# Mutating a minibinder against a winged helix-turn-helix domain

The target is a winged helix-turn-helix domain from a Eubacteriales protein.

Target sequence: GRKIDFTNKEYDLLVYLAEHQGRVISREELLDRVWGYEYVGDCRTVDIHVRRVRKKLDEDKNSSIIETVFGVGYKLV

The site combines a loop near the N-terminus with a largely hydrophobic surface formed by helices, a later loop and a strand. An 82-residue minibinder meets it mainly through helices 1 and 2.

Starting binder: SSMSASERYRKLFQLGLELAGGASVAVILLIIVFLAEAREQGLEPTIEDVEKLIELYRKNPGKSRDELIEEMIEELRRRRQQ

Computed backbone of the complex, before any changes:
Amino acid sequence: GRKIDFTNKEYDLLVYLAEHQGRVISREELLDRVWGYEYVGDCRTVDIHVRRVRKKLDEDKNSSIIETVFGVGYKLV
Amino acid sequence: SSMSASERYRKLFQLGLELAGGASVAVILLIIVFLAEAREQGLEPTIEDVEKLIELYRKNPGKSRDELIEEMIEELRRRRQQ
Repeated sequence: GRKIDFTNKEYDLLVYLAEHQGRVISREELLDRVWGYEYVGDCRTVDIHVRRVRKKLDEDKNSSIIETVFGVGYKLV
Repeated sequence: SSMSASERYRKLFQLGLELAGGASVAVILLIIVFLAEAREQGLEPTIEDVEKLIELYRKNPGKSRDELIEEMIEELRRRRQQ
């Protein structure tokens, strides 16, 4: 099978979404919960990590395990 | 020094996906939800436990993901008691 390698943050992001499967989680909540309340980075960090996770999980053009809900956040389907 | 507990679950997830070979969305969710639950309860699954979970899922199309995970979680709890 194909080698799949996640960074700690990619894995933690996926775990948090899985623990809340079906709920739309805002980028702000993901940043706070996965990176920590003291992290002063940009919410775009969340978007970058979601893209990386999608690439690793959704190698085909099919629908993603992670859904973007525009204007609201992300959800594990 | 030793690998952290968080790192152990992450590596098990990676190995499970490699073991599954071209894992479907359903199999990915099966493994990640199982490992998240095991971590929450302080249980220590092995790669063999992940392999068994995948096999049970594939052989039991009438059972839900949650049923199979609960069965594996209960097995892990029993093994923790010695």

All structures and outcomes here are computational predictions, not measurements. Each mutant is compared with the template, the best design so far.

## 1. I28M, L29Q and A36D

What do these three mutations in helix 2 do together? The modelled interface deteriorates. Met28 keeps target Leu57 but loses Ile65, Gln29 trades packing on target Leu76 for a hydrogen bond to the Val77 backbone, and Asp36 sits near the like charge of target Glu19. Lost packing and repulsion may both contribute.

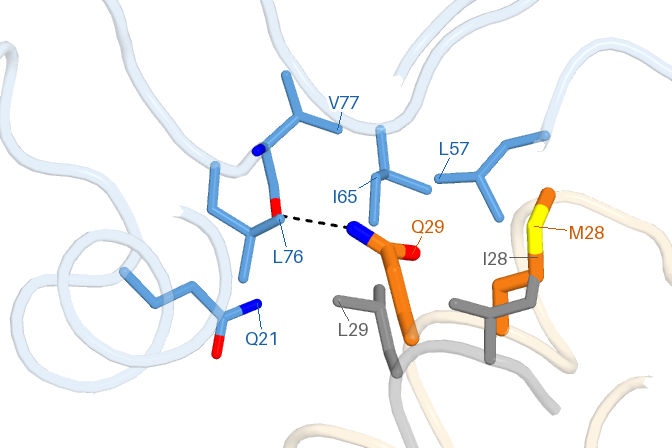
L29Q and I28M near target Leu57, Ile65, Leu76 and Val77, with old side chains gray, new ones orange and target residues blue. Each close-up shows one of several predicted models, with close polar atoms joined by dashes; some don't hold up in repeat predictions, and the text doesn't count them.

## 2. E40V

What follows from E40V in helix 2? Predicted affinity is lower. The mutant cannot be placed reliably, although Glu40 has no consistent target contact to lose, so the contacts offer no explanation.

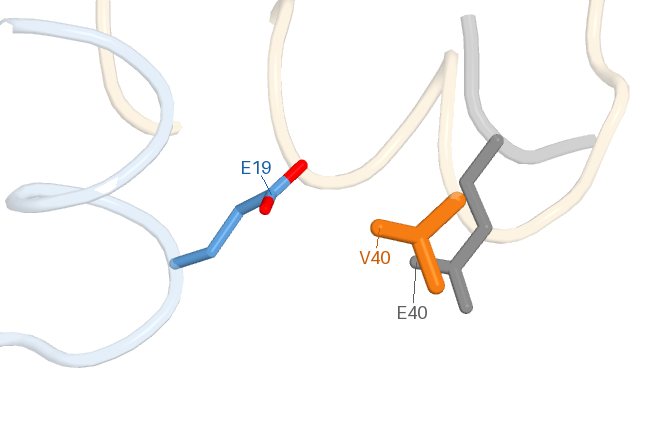
E40V with target Glu19.

## 3. Q14K

How does Q14K in helix 1 fare? It is predicted to bind far worse. Gln14 rests against target Asp5 and hydrogen-bonds to the Phe6 backbone, whereas the mutant's placement is uncertain. Lysine probably cannot reproduce the amide's bonding geometry.

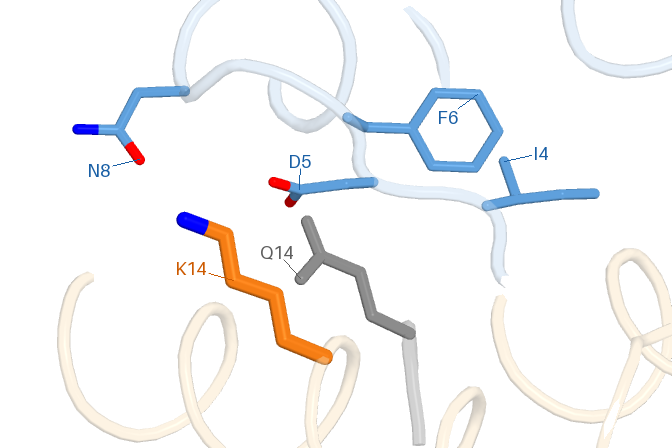
Q14K with target Ile4, Asp5, Phe6 and Asn8.

## 4. Q14R

And arginine at the same position? Predicted affinity is lower, again without a dependable binding arrangement. Both basic replacements do worse despite the acidic target Asp5 nearby, suggesting that glutamine's fit matters more than charge pairing.

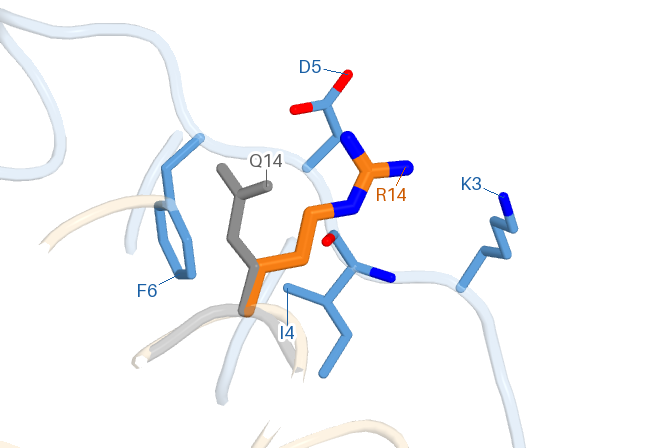
Q14R overlaid on the template's pose, with target Lys3, Ile4, Asp5 and Phe6.

## 5. L17V, L29M and R65T

What happens with mutations in helices 1, 2 and 4 at once? The modelled interface deteriorates, and the binder shifts. Val17 loses target Phe6 and only grazes Ile4, while Thr65 lacks arginine's hydrogen bond to target Gln21. Met29 retains target Ile65 and Leu76, making the other two likelier causes.

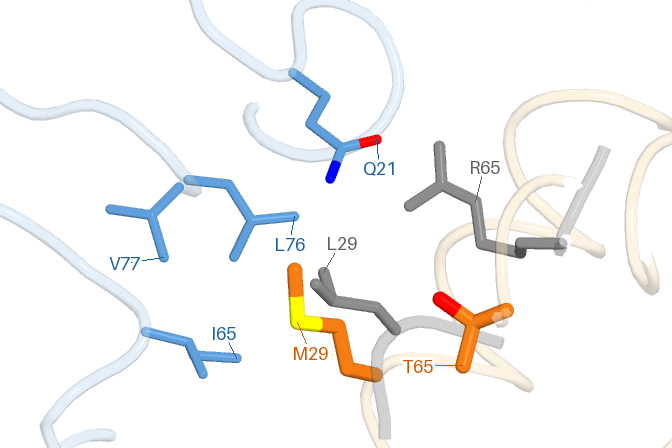
L29M and R65T with target Gln21, Ile65, Leu76 and Val77.

## 6. R10Y

How does an aromatic ring at position 10 of helix 1 compare? Predicted affinity is essentially unchanged, and the template stays. Tyr10 keeps the hydrogen bond to the target's Phe6 backbone and the packing on Asn8 and Tyr11. New contact with Thr7 may offset the lost bond to Asn8.

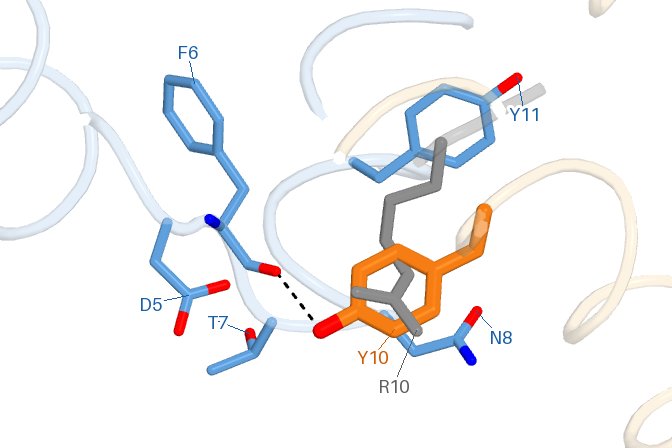
R10Y with target Phe6, Thr7, Asn8 and Tyr11.

## 7. R39H

What does R39H do in helix 2? The mutant is predicted to bind worse. Arg39 only brushes target Tyr11, Asp12 and Val15, yet histidine leaves the docking uncertain. Such light contacts do not explain the result.

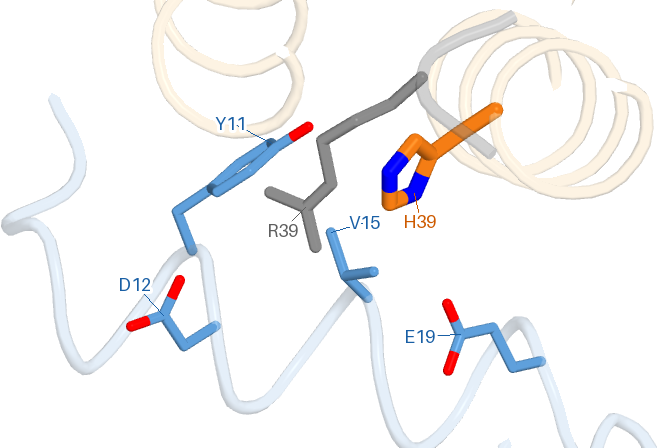
R39H with target Tyr11, Asp12, Val15 and Glu19.

## 8. V25K

What comes of V25K in helix 2? The modelled interface improves greatly, and this becomes the template. Lys25, like valine, lies against target Ile65, presumably using its hydrocarbon stem. Elsewhere, binder Phe13, Leu17 and Glu18 gain target Val15, Leu57 and Ile4 respectively, while some other packing is lost. The benefit may come from this resettling.

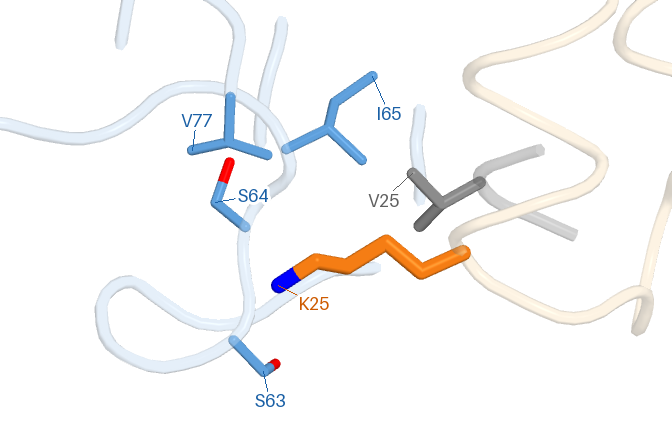
V25K with target Ser63, Ser64, Ile65 and Val77.

## 9. E18Q

What if helix 1 loses a charge through E18Q? Predicted affinity is lower. Gln18 preserves the packing on target Lys3 and Ile4 and the bond to the Ile4 backbone, but binder Gln14 and Leu17 each lose a packing contact. Glutamate may better suit this positively charged end of the target.

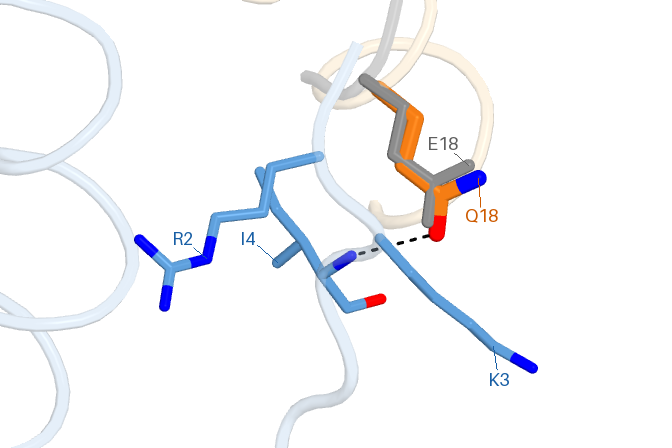
E18Q with target Arg2, Lys3 and Ile4.

## 10. F13L

How does leucine compare with Phe13 in helix 1? The modelled interface deteriorates sharply. Leu13 keeps target Tyr11 and exchanges Val15 for Phe6, while binder Leu17 loses target Leu57. A broad aromatic ring probably fills this hydrophobic space better.

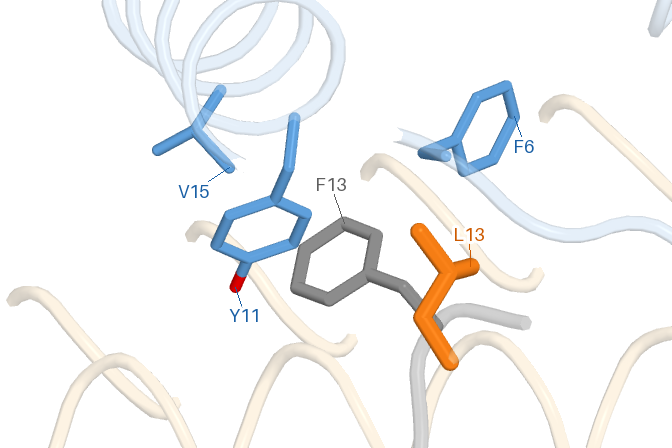
F13L with target Phe6, Tyr11 and Val15.

## 11. L17Y, A36R and R39L

What is the effect of this trio across helices 1 and 2? It is predicted to bind far worse, with no trustworthy placement. In the template, Leu17 touches target Phe6 and Leu57, and Ala36 touches Ala18. Arg39 now contacts target Tyr11 and Val15 and forms a salt bridge with Glu19. Crowding or the missing charge could be responsible.

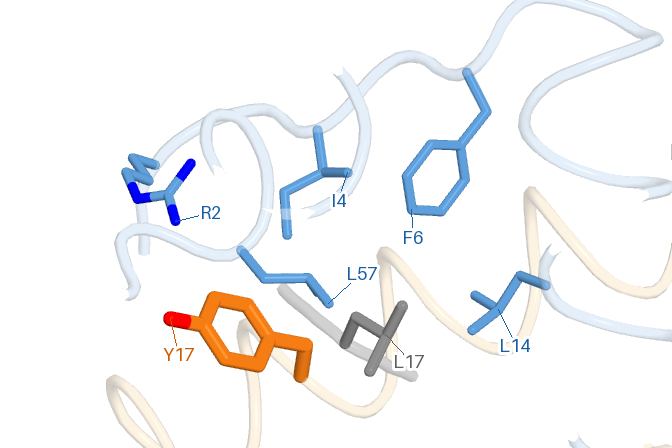
L17Y overlaid on the template's pose, with target Ile4, Phe6, Leu14 and Leu57.

## 12. Y9S

What happens when Y9S shrinks a helix 1 side chain? Predicted affinity is higher, so Y9S joins V25K in the template. Tyr9 scarcely reaches target Tyr11, but Ser9 packs against it and hydrogen-bonds through both backbone and side chain. Its small size probably permits a closer approach. Binder Phe13 also trades target Val15 for Phe6 and Leu14.

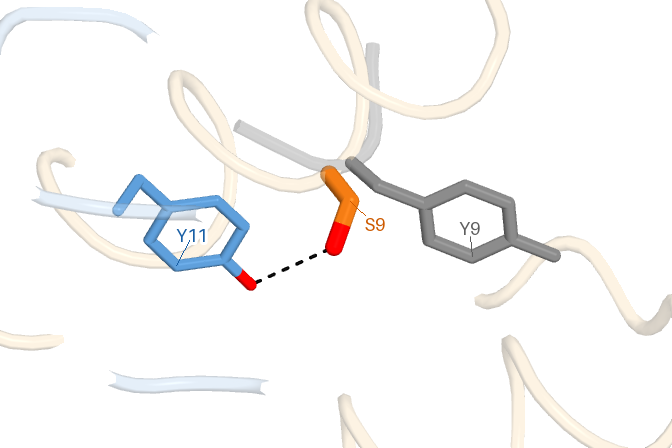
Y9S with target Tyr11.

## 13. L17V

How does L17V behave alone? The mutant is predicted to bind worse. Leu17 reaches target Ile4 and Phe6, while the shorter valine reaches only Ile4. New contact between binder Leu29 and target Val77 apparently cannot compensate.

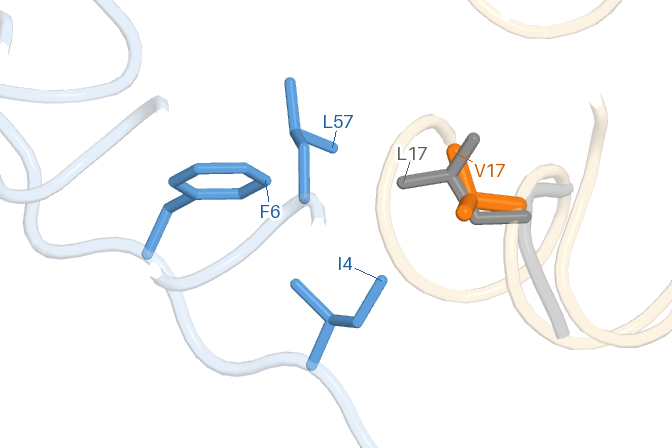
L17V with target Ile4, Phe6 and Leu57.

## 14. R10K, I32L and R39Q

Where do these mutations in helices 1 and 2 lead? The modelled interface improves, and all three are carried forward. Lys10 preserves arginine's contacts, and Leu32 keeps target Leu14 and Ala18 while swapping Tyr11 for Leu76. Gln39 gives up the salt bridge to target Glu19, which now lies near the like-charged binder Glu40. Binder Arg65 regains its bond to target Gln21. No single mutation can be credited.

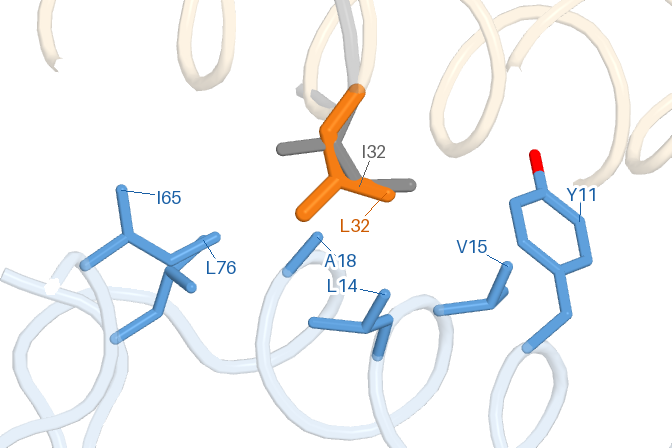
I32L with target Tyr11, Leu14, Ala18 and Leu76.

## 15. Q14R, K25M and L29F

What results from combining these three? Predicted affinity is much lower, and the binder's position becomes uncertain. The mutations replace Gln14, which bonds to the target's Phe6 backbone, and two residues covering target Ile65. Q14R was unfavorable alone, but the others may contribute.

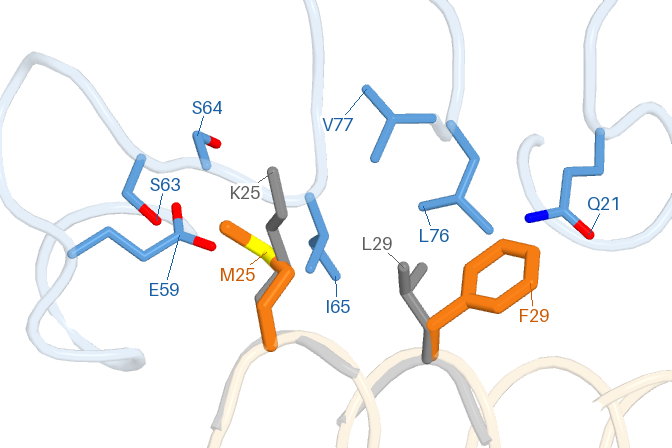
K25M and L29F overlaid on the template's pose, with target Ser63, Ser64, Ile65 and Leu76.

## 16. L35T

What does a hydroxyl at position 35 of helix 2 change? The modelled interface holds about level, so the template stands. Leu35 skims target Tyr11, whereas Thr35 hydrogen-bonds to it. That bond may only repay the cost of displacing water.

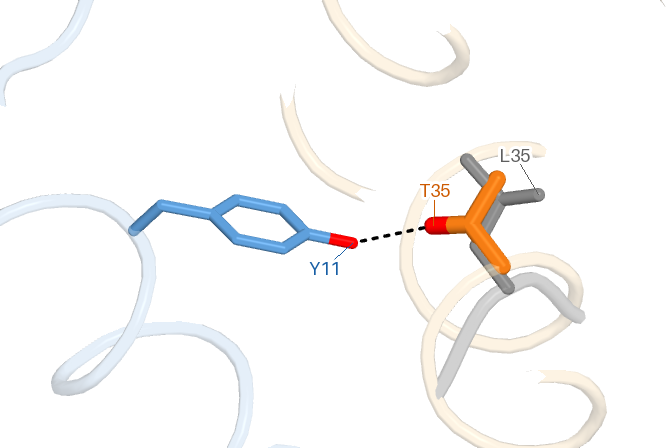
L35T with target Tyr11.

## 17. L32A

And L32A, in the same helix? It is predicted to bind far worse. Leu32 nestles against target Leu14, Ala18 and Leu76, but alanine makes only faint contact with the first two, probably leaving a hydrophobic cavity.

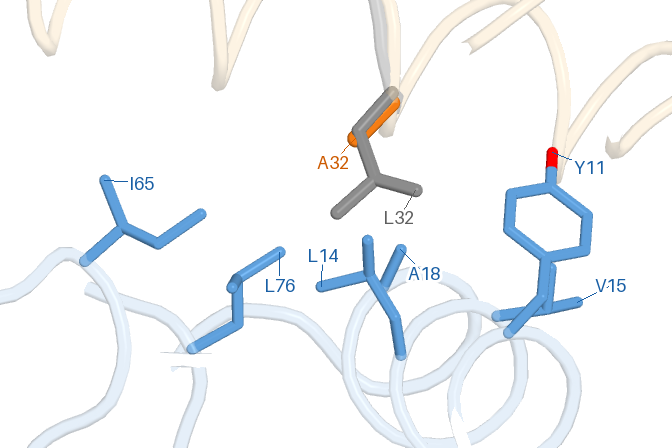
L32A with target Leu14, Ala18 and Leu76.

## 18. E7Q

What does neutralizing Glu7 in helix 1 do? Predicted affinity stays about the same, and the mutation is not kept. Both side chains merely graze target Asn8, so charge seems to matter little here.

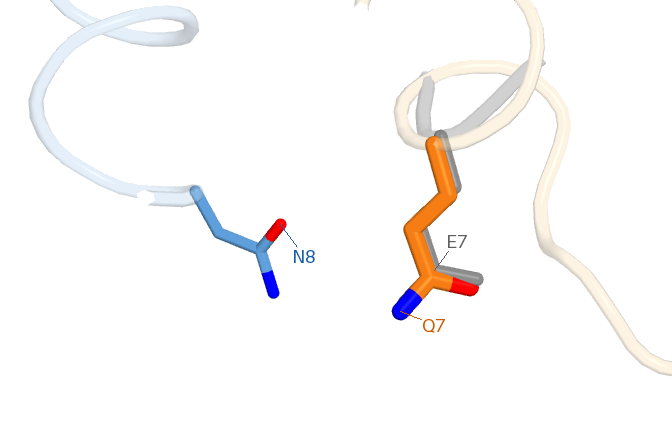
E7Q with target Asn8.

## 19. K10M, F13L and L17G

How do these three helix 1 mutations act together? The modelled interface deteriorates severely, leaving no credible arrangement. Methionine cannot make Lys10's hydrogen bonds to target Phe6 and Asn8, leucine lacks Phe13's ring against Phe6, Tyr11 and Leu14, and glycine has no side chain to meet Ile4. F13L was costly alone, but the shares cannot be separated.

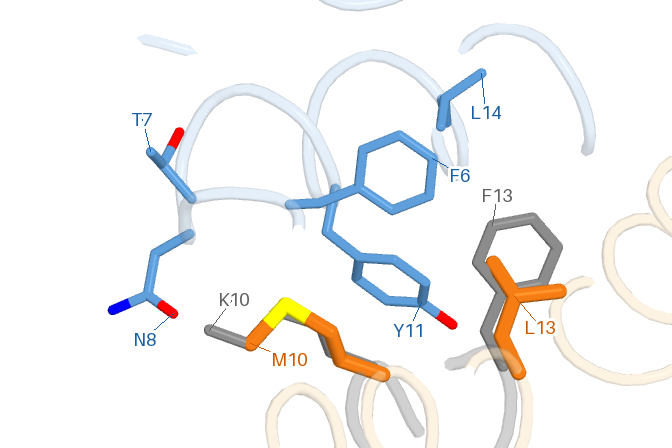
K10M and F13L with target Phe6, Asn8, Tyr11 and Leu14.

## What this target wants from a binder

The best design is mutant 14, carrying Y9S, R10K, V25K, I32L and R39Q. It is predicted to bind far better than the starting binder, and its modelled interface is confident.

Final binder: SSMSASERSKKLFQLGLELAGGASKAVILLILVFLAEAQEQGLEPTIEDVEKLIELYRKNPGKSRDELIEEMIEELRRRRQQ

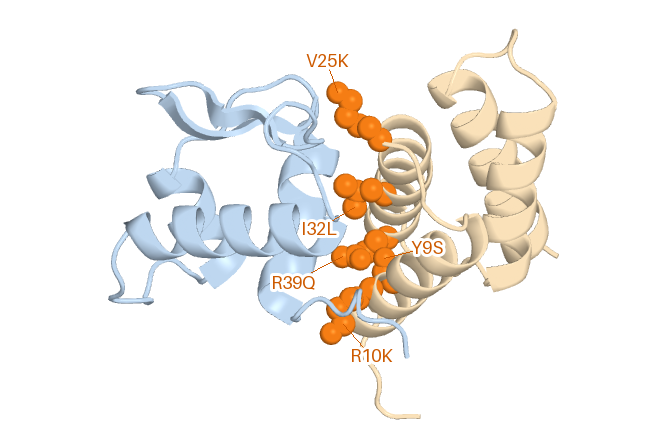
The final complex, with the target pale blue, the binder pale orange and side chains that differ from the start as orange spheres.

On binder helix 1, the predictions favor a small serine at 9 beside target Tyr11, and a hydrogen-bond donor at 10 and glutamine at 14 for the target's Phe6 backbone. They favor aromatic Phe13, leucine over valine at 17, and glutamate over glutamine at 18.

On helix 2, they favor lysine over valine at 25 and a large aliphatic residue at 32. Ile28 and Leu29 complete the packing on target Leu57, Ile65 and Leu76, though neither was varied alone. At the margins, binder Ser6 and Arg65 hydrogen-bond to target Asp12 and Gln21.

The predictions argue against shrinking binder positions 13, 17 or 32, and against a basic residue at 14. They also caution against treating lightly engaged positions as free to change, since R39H and E40V both lower predicted affinity.